Client: The target is methionine--tRNA ligase, with this sequence: MEEAPVEEKKEEIPTEATYSDFAKLELKVGLVKSAEILEKSEKLLRLTVDFGTEERQVLSGIRKFYSPEDVVGKKFVFVTNLQRRKIMGLESQAMIMAAEDENGIVLLQPEKDITPGSKVC

The starting binder is this nanobody: EVQLVESGGGLVQPGRSLTLSCAASGFTFSDYDAGWYRQAPGKQRELVAAIYEDYTEYADSVKGRFTISRDNAKNSIYLQMNSLRPEDTALYYCARFGEVSPYAPDVWGQGTQVTVSS

Predicted complex (target, then binder):
Amino acid sequence: MEEAPVEEKKEEIPTEATYSDFAKLELKVGLVKSAEILEKSEKLLRLTVDFGTEERQVLSGIRKFYSPEDVVGKKFVFVTNLQRRKIMGLESQAMIMAAEDENGIVLLQPEKDITPGSKVC
Amino acid sequence: EVQLVESGGGLVQPGRSLTLSCAASGFTFSDYDAGWYRQAPGKQRELVAAIYEDYTEYADSVKGRFTISRDNAKNSIYLQMNSLRPEDTALYYCARFGEVSPYAPDVWGQGTQVTVSS
């Protein structure tokens, strides 16, 4: 074994999550209606995202990997119940989800067409 | 191994100052946004100050008293805390923000205790 010493020390990091832990997150599919570069940021895109019953503003550090044209009109996976915070005077109201490997960041999309606002489980 | 290590906490009287330091290892801190959080007994951890690219932001309760700064040569960030009040008493944590989410911490330090008391 061989498994990395995840229980290593000081700050306890749980090795397993419960279904109750997972259920605390609200994950939804969102359709990016518009995207723009923030003038004073080298990292941020400002997205307007349709979740079916509402639209939300999302700030994401994906500009290094994605242009506005790459994301507009596409559906991605978002976390919609994180504690909100203002960044550069703008409120970010959800978090776009991505995967990372040695080649960079890739956004997560539904495999097939699905209604904006659909629950992700 | 990616780590953040805070230092500089202690017991101080109201009105005094402290400087907290956070040294990063295993990664280049200047490639990431970062911030300071604090957690008082019985309360949730809250953002105190953040540094993004060329911008800084502060919780309303500390504006004008606290200053976050970065020293890339030392791979570190700092929190200068002036005019300390008893309500600033908390465990203070350094955090690195994730590359995709500008406000989601992905690495935490262990924390340094600040106690402001007569």

How does it sit?

Consultant: All the structures and binding effects we discuss are computed, not measured. Numbering runs sequentially along each chain.

In the binder's CDR1 loop, Asp33 forms a salt bridge with target Lys43. In CDR2, Glu53 hydrogen-bonds to target Ser41 and the neighbouring backbone, while Tyr52 and Tyr55 rest on target Ile87 and Met88 respectively. In CDR3, Val100 makes backbone hydrogen bonds to target Ser60 and Gly61, and Pro102 and Tyr103 lie against target Ile87. Framework residues Tyr37 and Leu47 meet target Arg85.

Client: Does S101Q raise, lower or preserve binding?

Consultant: It is predicted to raise it, and this mutant becomes the running best. Like the serine, Gln101 in CDR3 touches target Met95, but it adds a hydrogen bond to the target's Ile96 backbone. Its longer reach probably explains the gain, even though binder Val100 loses its bond to target Ser60.

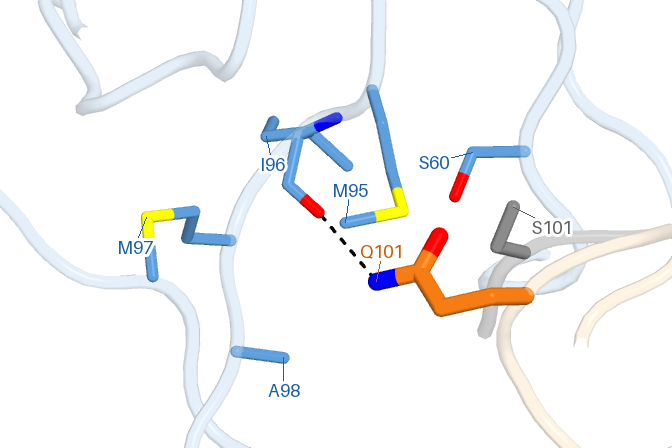
S101Q beside target Met95 and Ile96, with the old side chain gray, the new one orange and target residues blue. In every panel, a dashed line is a polar contact in that particular model; the text counts only contacts that most of the models share.

Client: Is E57Q expected to enhance or reduce affinity?

Consultant: It is expected to reduce it sharply. Glu57 in CDR2 only grazes target Met88, and Gln57 only grazes target Lys86. The negative charge may matter near the target's basic Arg85 and Lys86, but the direct contacts do not explain so large a drop.

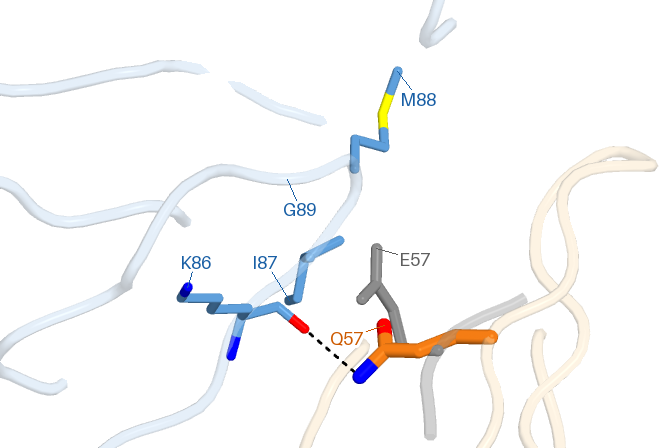
E57Q with target Lys86, Ile87, Met88 and Gly89.

Client: How would you rate Y55E/V100M/P102Y?

Consultant: Very harmful, most likely. In the running best, Tyr55 lies on target Met88, Val100 on target Ile105, and Pro102 on target Ser60 and Ile87. The mutant cannot be placed reliably on the target. Larger side chains may crowd CDR3, but no single swap can be blamed.

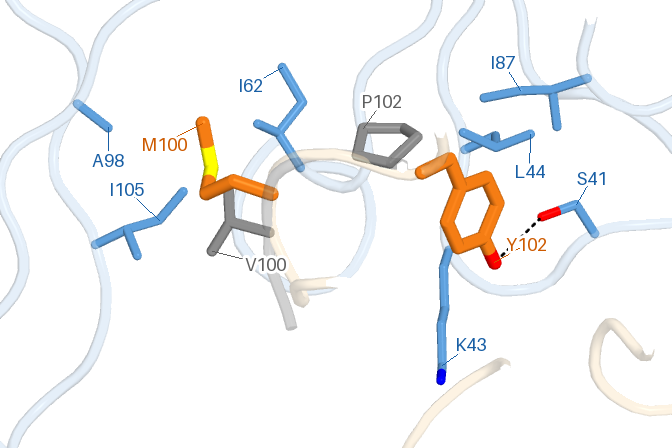
V100M and P102Y with target Leu44, Ile62, Ile87 and Ile105.

Client: Does E53Y hurt or help binding?

Consultant: It hurts badly in the prediction. Binder Glu53 hydrogen-bonds to the target's Ser41 and Glu42 backbone and lies against its Lys43. With tyrosine, no convincing bound arrangement emerges. A bulky, neutral ring is presumably a poor substitute for a carboxylate at this polar loop.

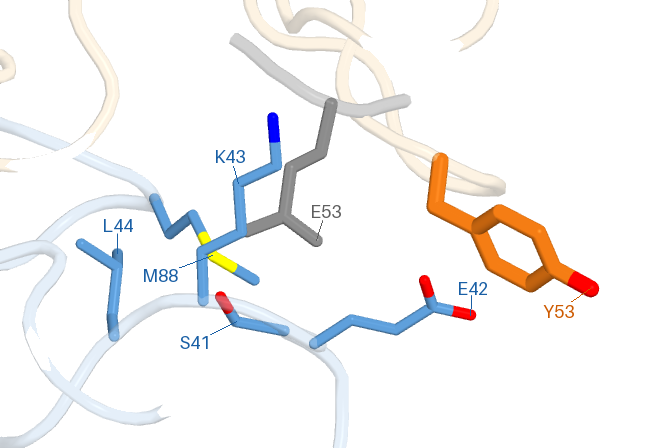
E53Y with target Ser41, Glu42, Lys43 and Met88.

Client: Is binding raised, lowered or preserved by A104L?

Consultant: Raised, as computed, so A104L joins S101Q in the running best. Ala104 in CDR3 has no lasting contact with the target, and Leu104 just brushes target Met95. Leucine may add a little hydrophobic cover or steady the loop, though so light a touch leaves the cause uncertain.

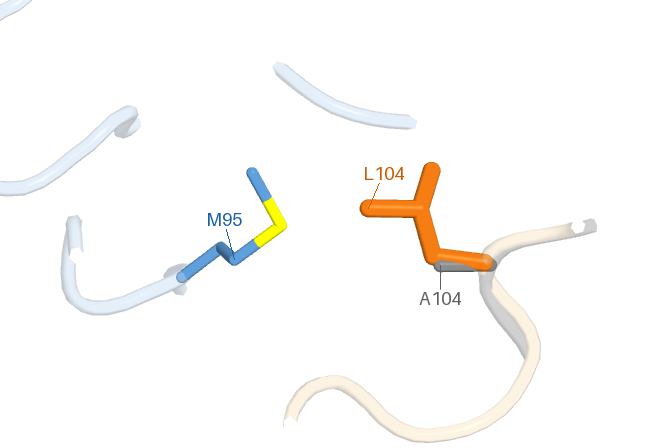
A104L with target Met95.

Client: Should I expect V100I to be affinity-enhancing or affinity-reducing?

Consultant: It is expected to be neither, so valine stays. Binder Ile100 keeps the backbone hydrogen bond to target Gly61 and the contact with target Ile105, and also reaches target Phe65. The extra carbon seems to fit without bringing a clear benefit.

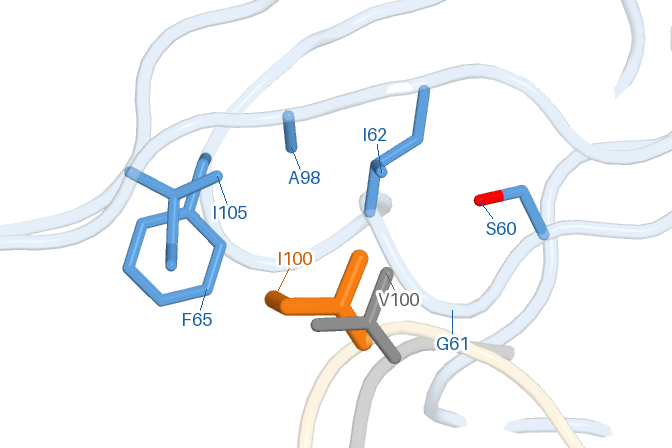
V100I with target Gly61, Phe65 and Ile105.

Client: Rate D33T as a change to binding.

Consultant: Strongly harmful, by the prediction. Binder Asp33 pairs with target Lys43, whereas Thr33 finds no stable partner, and the binder shifts. Neutral threonine cannot replace that salt bridge, which is the likely cause.

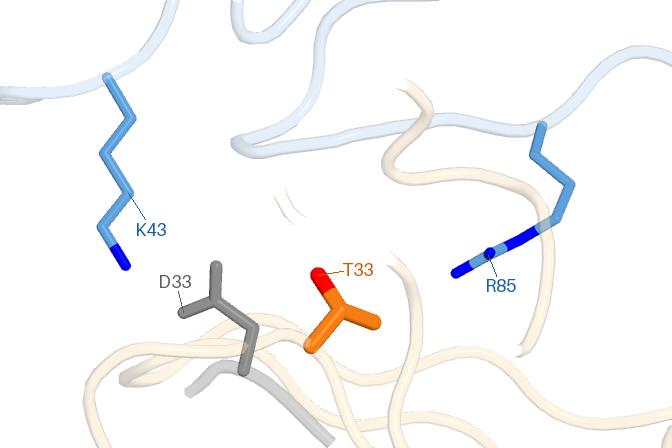
D33T with target Lys43 and Arg85.

Client: Say whether E53L hurts or helps.

Consultant: It is predicted to hurt greatly. Binder Leu53 rests against target Glu42, but its side chain cannot make glutamate's hydrogen bonds. The binder moves, and its Asp33 loses the salt bridge to target Lys43. This suggests that Glu53 helps position the neighbouring contacts too.

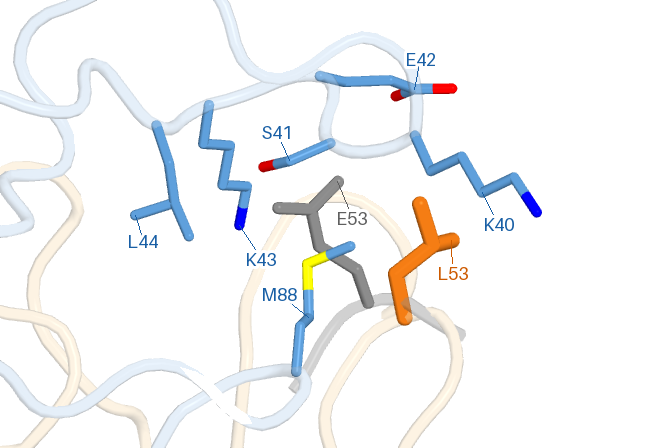
E53L with target Ser41, Glu42, Lys43 and Leu44.

Client: Would P102L raise, lower or preserve binding?

Consultant: It lowers predicted binding. Pro102 in CDR3 sits on target Ser60 and Ile87. Leucine keeps the latter and trades the former for target Leu44 and Leu59. Those hydrophobic partners look suitable, but proline also restrains the backbone, and losing that restraint may cost more than they return.

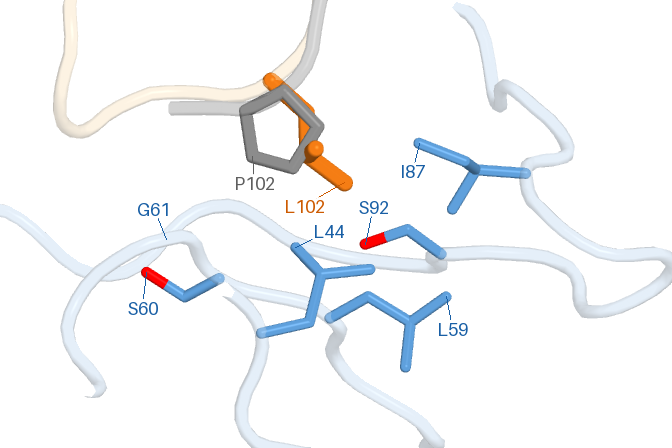
P102L with target Leu44, Leu59, Ser60 and Ile87.

Client: Is E53K likely to enhance affinity or reduce it?

Consultant: A large reduction is expected. Binder Lys53 forms a salt bridge with target Glu42, but the hydrogen bonds to the target's Ser41 and Glu42 backbone disappear and the binder shifts. Pairing with a nearby charge apparently cannot make up for glutamate's fit to the loop.

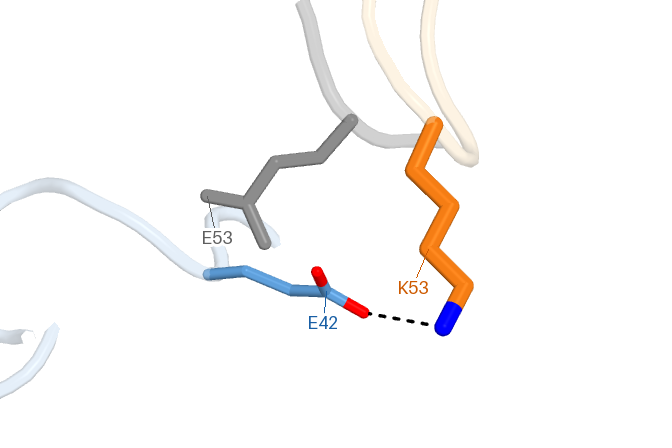
E53K with target Glu42, the old binder laid onto the new pose.

Client: How does D31S/E99Y/V100I rate?

Consultant: Harmful, most likely. Binder position 31 in CDR1 only skims target Lys43 either way. In CDR3, Glu99 has a salt bridge to target Lys64 in the running best, which Tyr99 exchanges for contact with target Lys43 and Phe65. Binder Ile100 adds contacts with target Ser60, Ile62 and Phe65. V100I alone is about neutral, so the cost probably lies in the other swaps or in the combination.

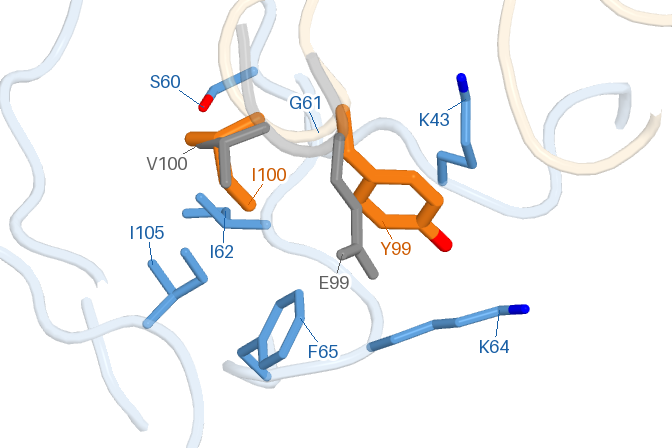
V100I and E99Y with target Lys43, Lys64, Phe65 and Ile105.

Client: Does E53Q help or hurt?

Consultant: It hurts modelled binding severely. Binder Gln53 keeps the hydrogen bond to the target's Glu42 backbone but loses target Ser41 and Lys43, and the binder settles differently. Glutamine is almost the same size as glutamate, so the carboxylate itself appears to matter.

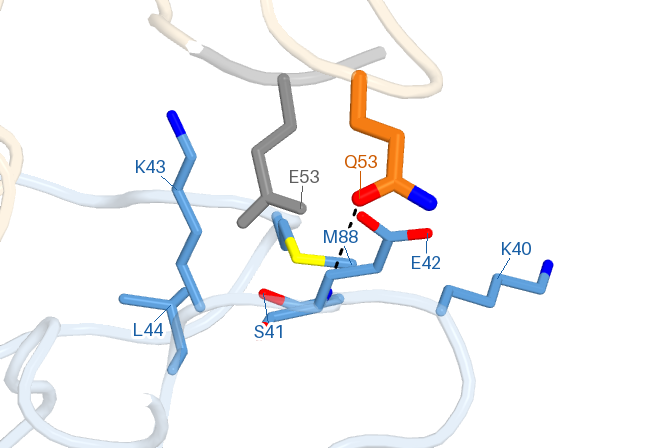
E53Q with target Ser41, Glu42, Lys43 and Met88.

Client: Indicate whether Y52W/E53R/Q101L raises, lowers or preserves binding.

Consultant: It lowers it steeply in the prediction, leaving no trustworthy complex. Beforehand, binder Tyr52 covers target Leu44, Ile87 and Met88, while Glu53 and Gln101 hydrogen-bond to target Ser41 and Ile96 respectively. Losing binder Glu53 could be enough, given the single swaps there, but these effects cannot be separated.

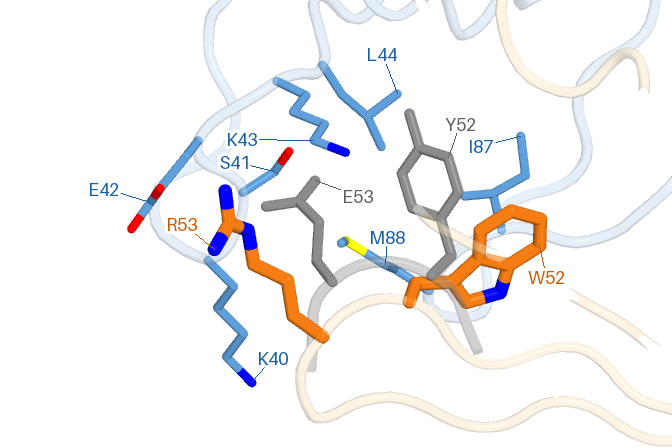
E53R and Y52W with target Ser41, Glu42, Ile87 and Met88, the mutant laid onto the earlier design's pose.

Client: Is E57L expected to be enhancing or reducing?

Consultant: Strongly reducing, as computed. Binder Glu57 lightly touches target Lys86, Met88 and Gly89, yet with leucine the binder has no dependable placement. Both leucine and glutamine remove the charge and fare poorly, which supports an electrostatic role without proving it.

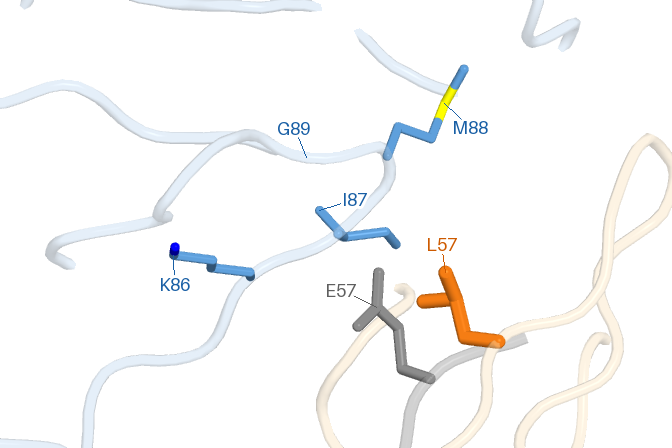
E57L with target Lys86, Ile87, Met88 and Gly89.

Client: What is your rating of Y55E?

Consultant: Most likely very harmful. Tyr55 in CDR2 lies against target Lys40 and Met88. Glutamate instead hydrogen-bonds to the target's Met88 backbone, the binder shifts, and its Tyr52 leaves target Leu44 and Ile87. The ring's broad surface seems to be worth more here than the new bond.

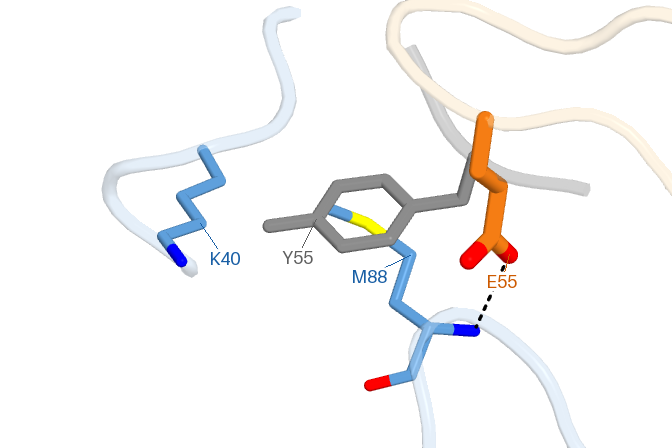
Y55E with target Lys40 and Met88.

Client: Does Y52I/G98S/E99Y hurt or help?

Consultant: It is predicted to help, and the mutant becomes the running best. Binder Tyr52 touches target Leu44, Ile87 and Met88, of which the smaller Ile52 keeps only Ile87. Position 98 in CDR3 has no persistent target contact as glycine or serine. Binder Tyr99 gives up glutamate's salt bridge to target Lys64 and lies against target Lys43 and Phe65.

The binder shifts, bringing its Tyr55 onto target Lys86 and Ile87 and taking its Pro102 off target Ser60. The new seating may suit these nonpolar contacts, but no swap earns the credit alone, especially as E99Y also appears in a mutant that fares worse.

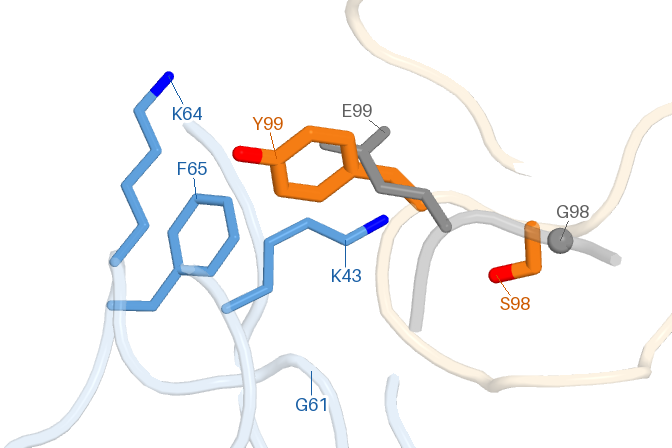
E99Y and G98S with target Lys43, Gly61, Lys64 and Phe65.

Client: Which design is best overall?

Consultant: The one carrying Y52I/G98S/E99Y/S101Q/A104L. It is predicted to bind far better than the start, and its interface is modelled with confidence. Its sequence is: EVQLVESGGGLVQPGRSLTLSCAASGFTFSDYDAGWYRQAPGKQRELVAAIIEDYTEYADSVKGRFTISRDNAKNSIYLQMNSLRPEDTALYYCARFSYVQPYLPDVWGQGTQVTVSS

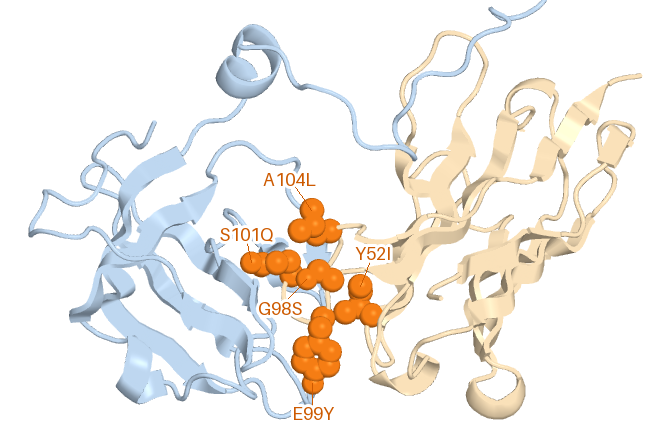
The whole final complex, with the target pale blue, the binder pale orange and the side chains that differ from the start as orange spheres.

Client: What does this target want from a binder?

Consultant: The predictions favor acidic side chains facing the target loop from Ser41 to Lys43, with binder Asp33 supplying the salt bridge and Glu53 the hydrogen bonds. They also favor keeping binder Glu57, despite its faint contacts. Around target Ile87 and Met88, the preferred design offers nonpolar and aromatic surface from Ile52, Tyr55, Pro102 and Tyr103.

In CDR3, valine or isoleucine serves at position 100, whose backbone bonds to target Gly61. Glutamine is favored at 101, reaching the target's Ile96 backbone, and leucine at 104. Binder Ile52, Ser98 and Tyr99 are supported only as a set.

The predictions argue against removing the binder's negative charges at 33, 53 or 57, trading its Tyr55 ring for an acid, or replacing its Pro102 with leucine, even when the swap offers a new contact.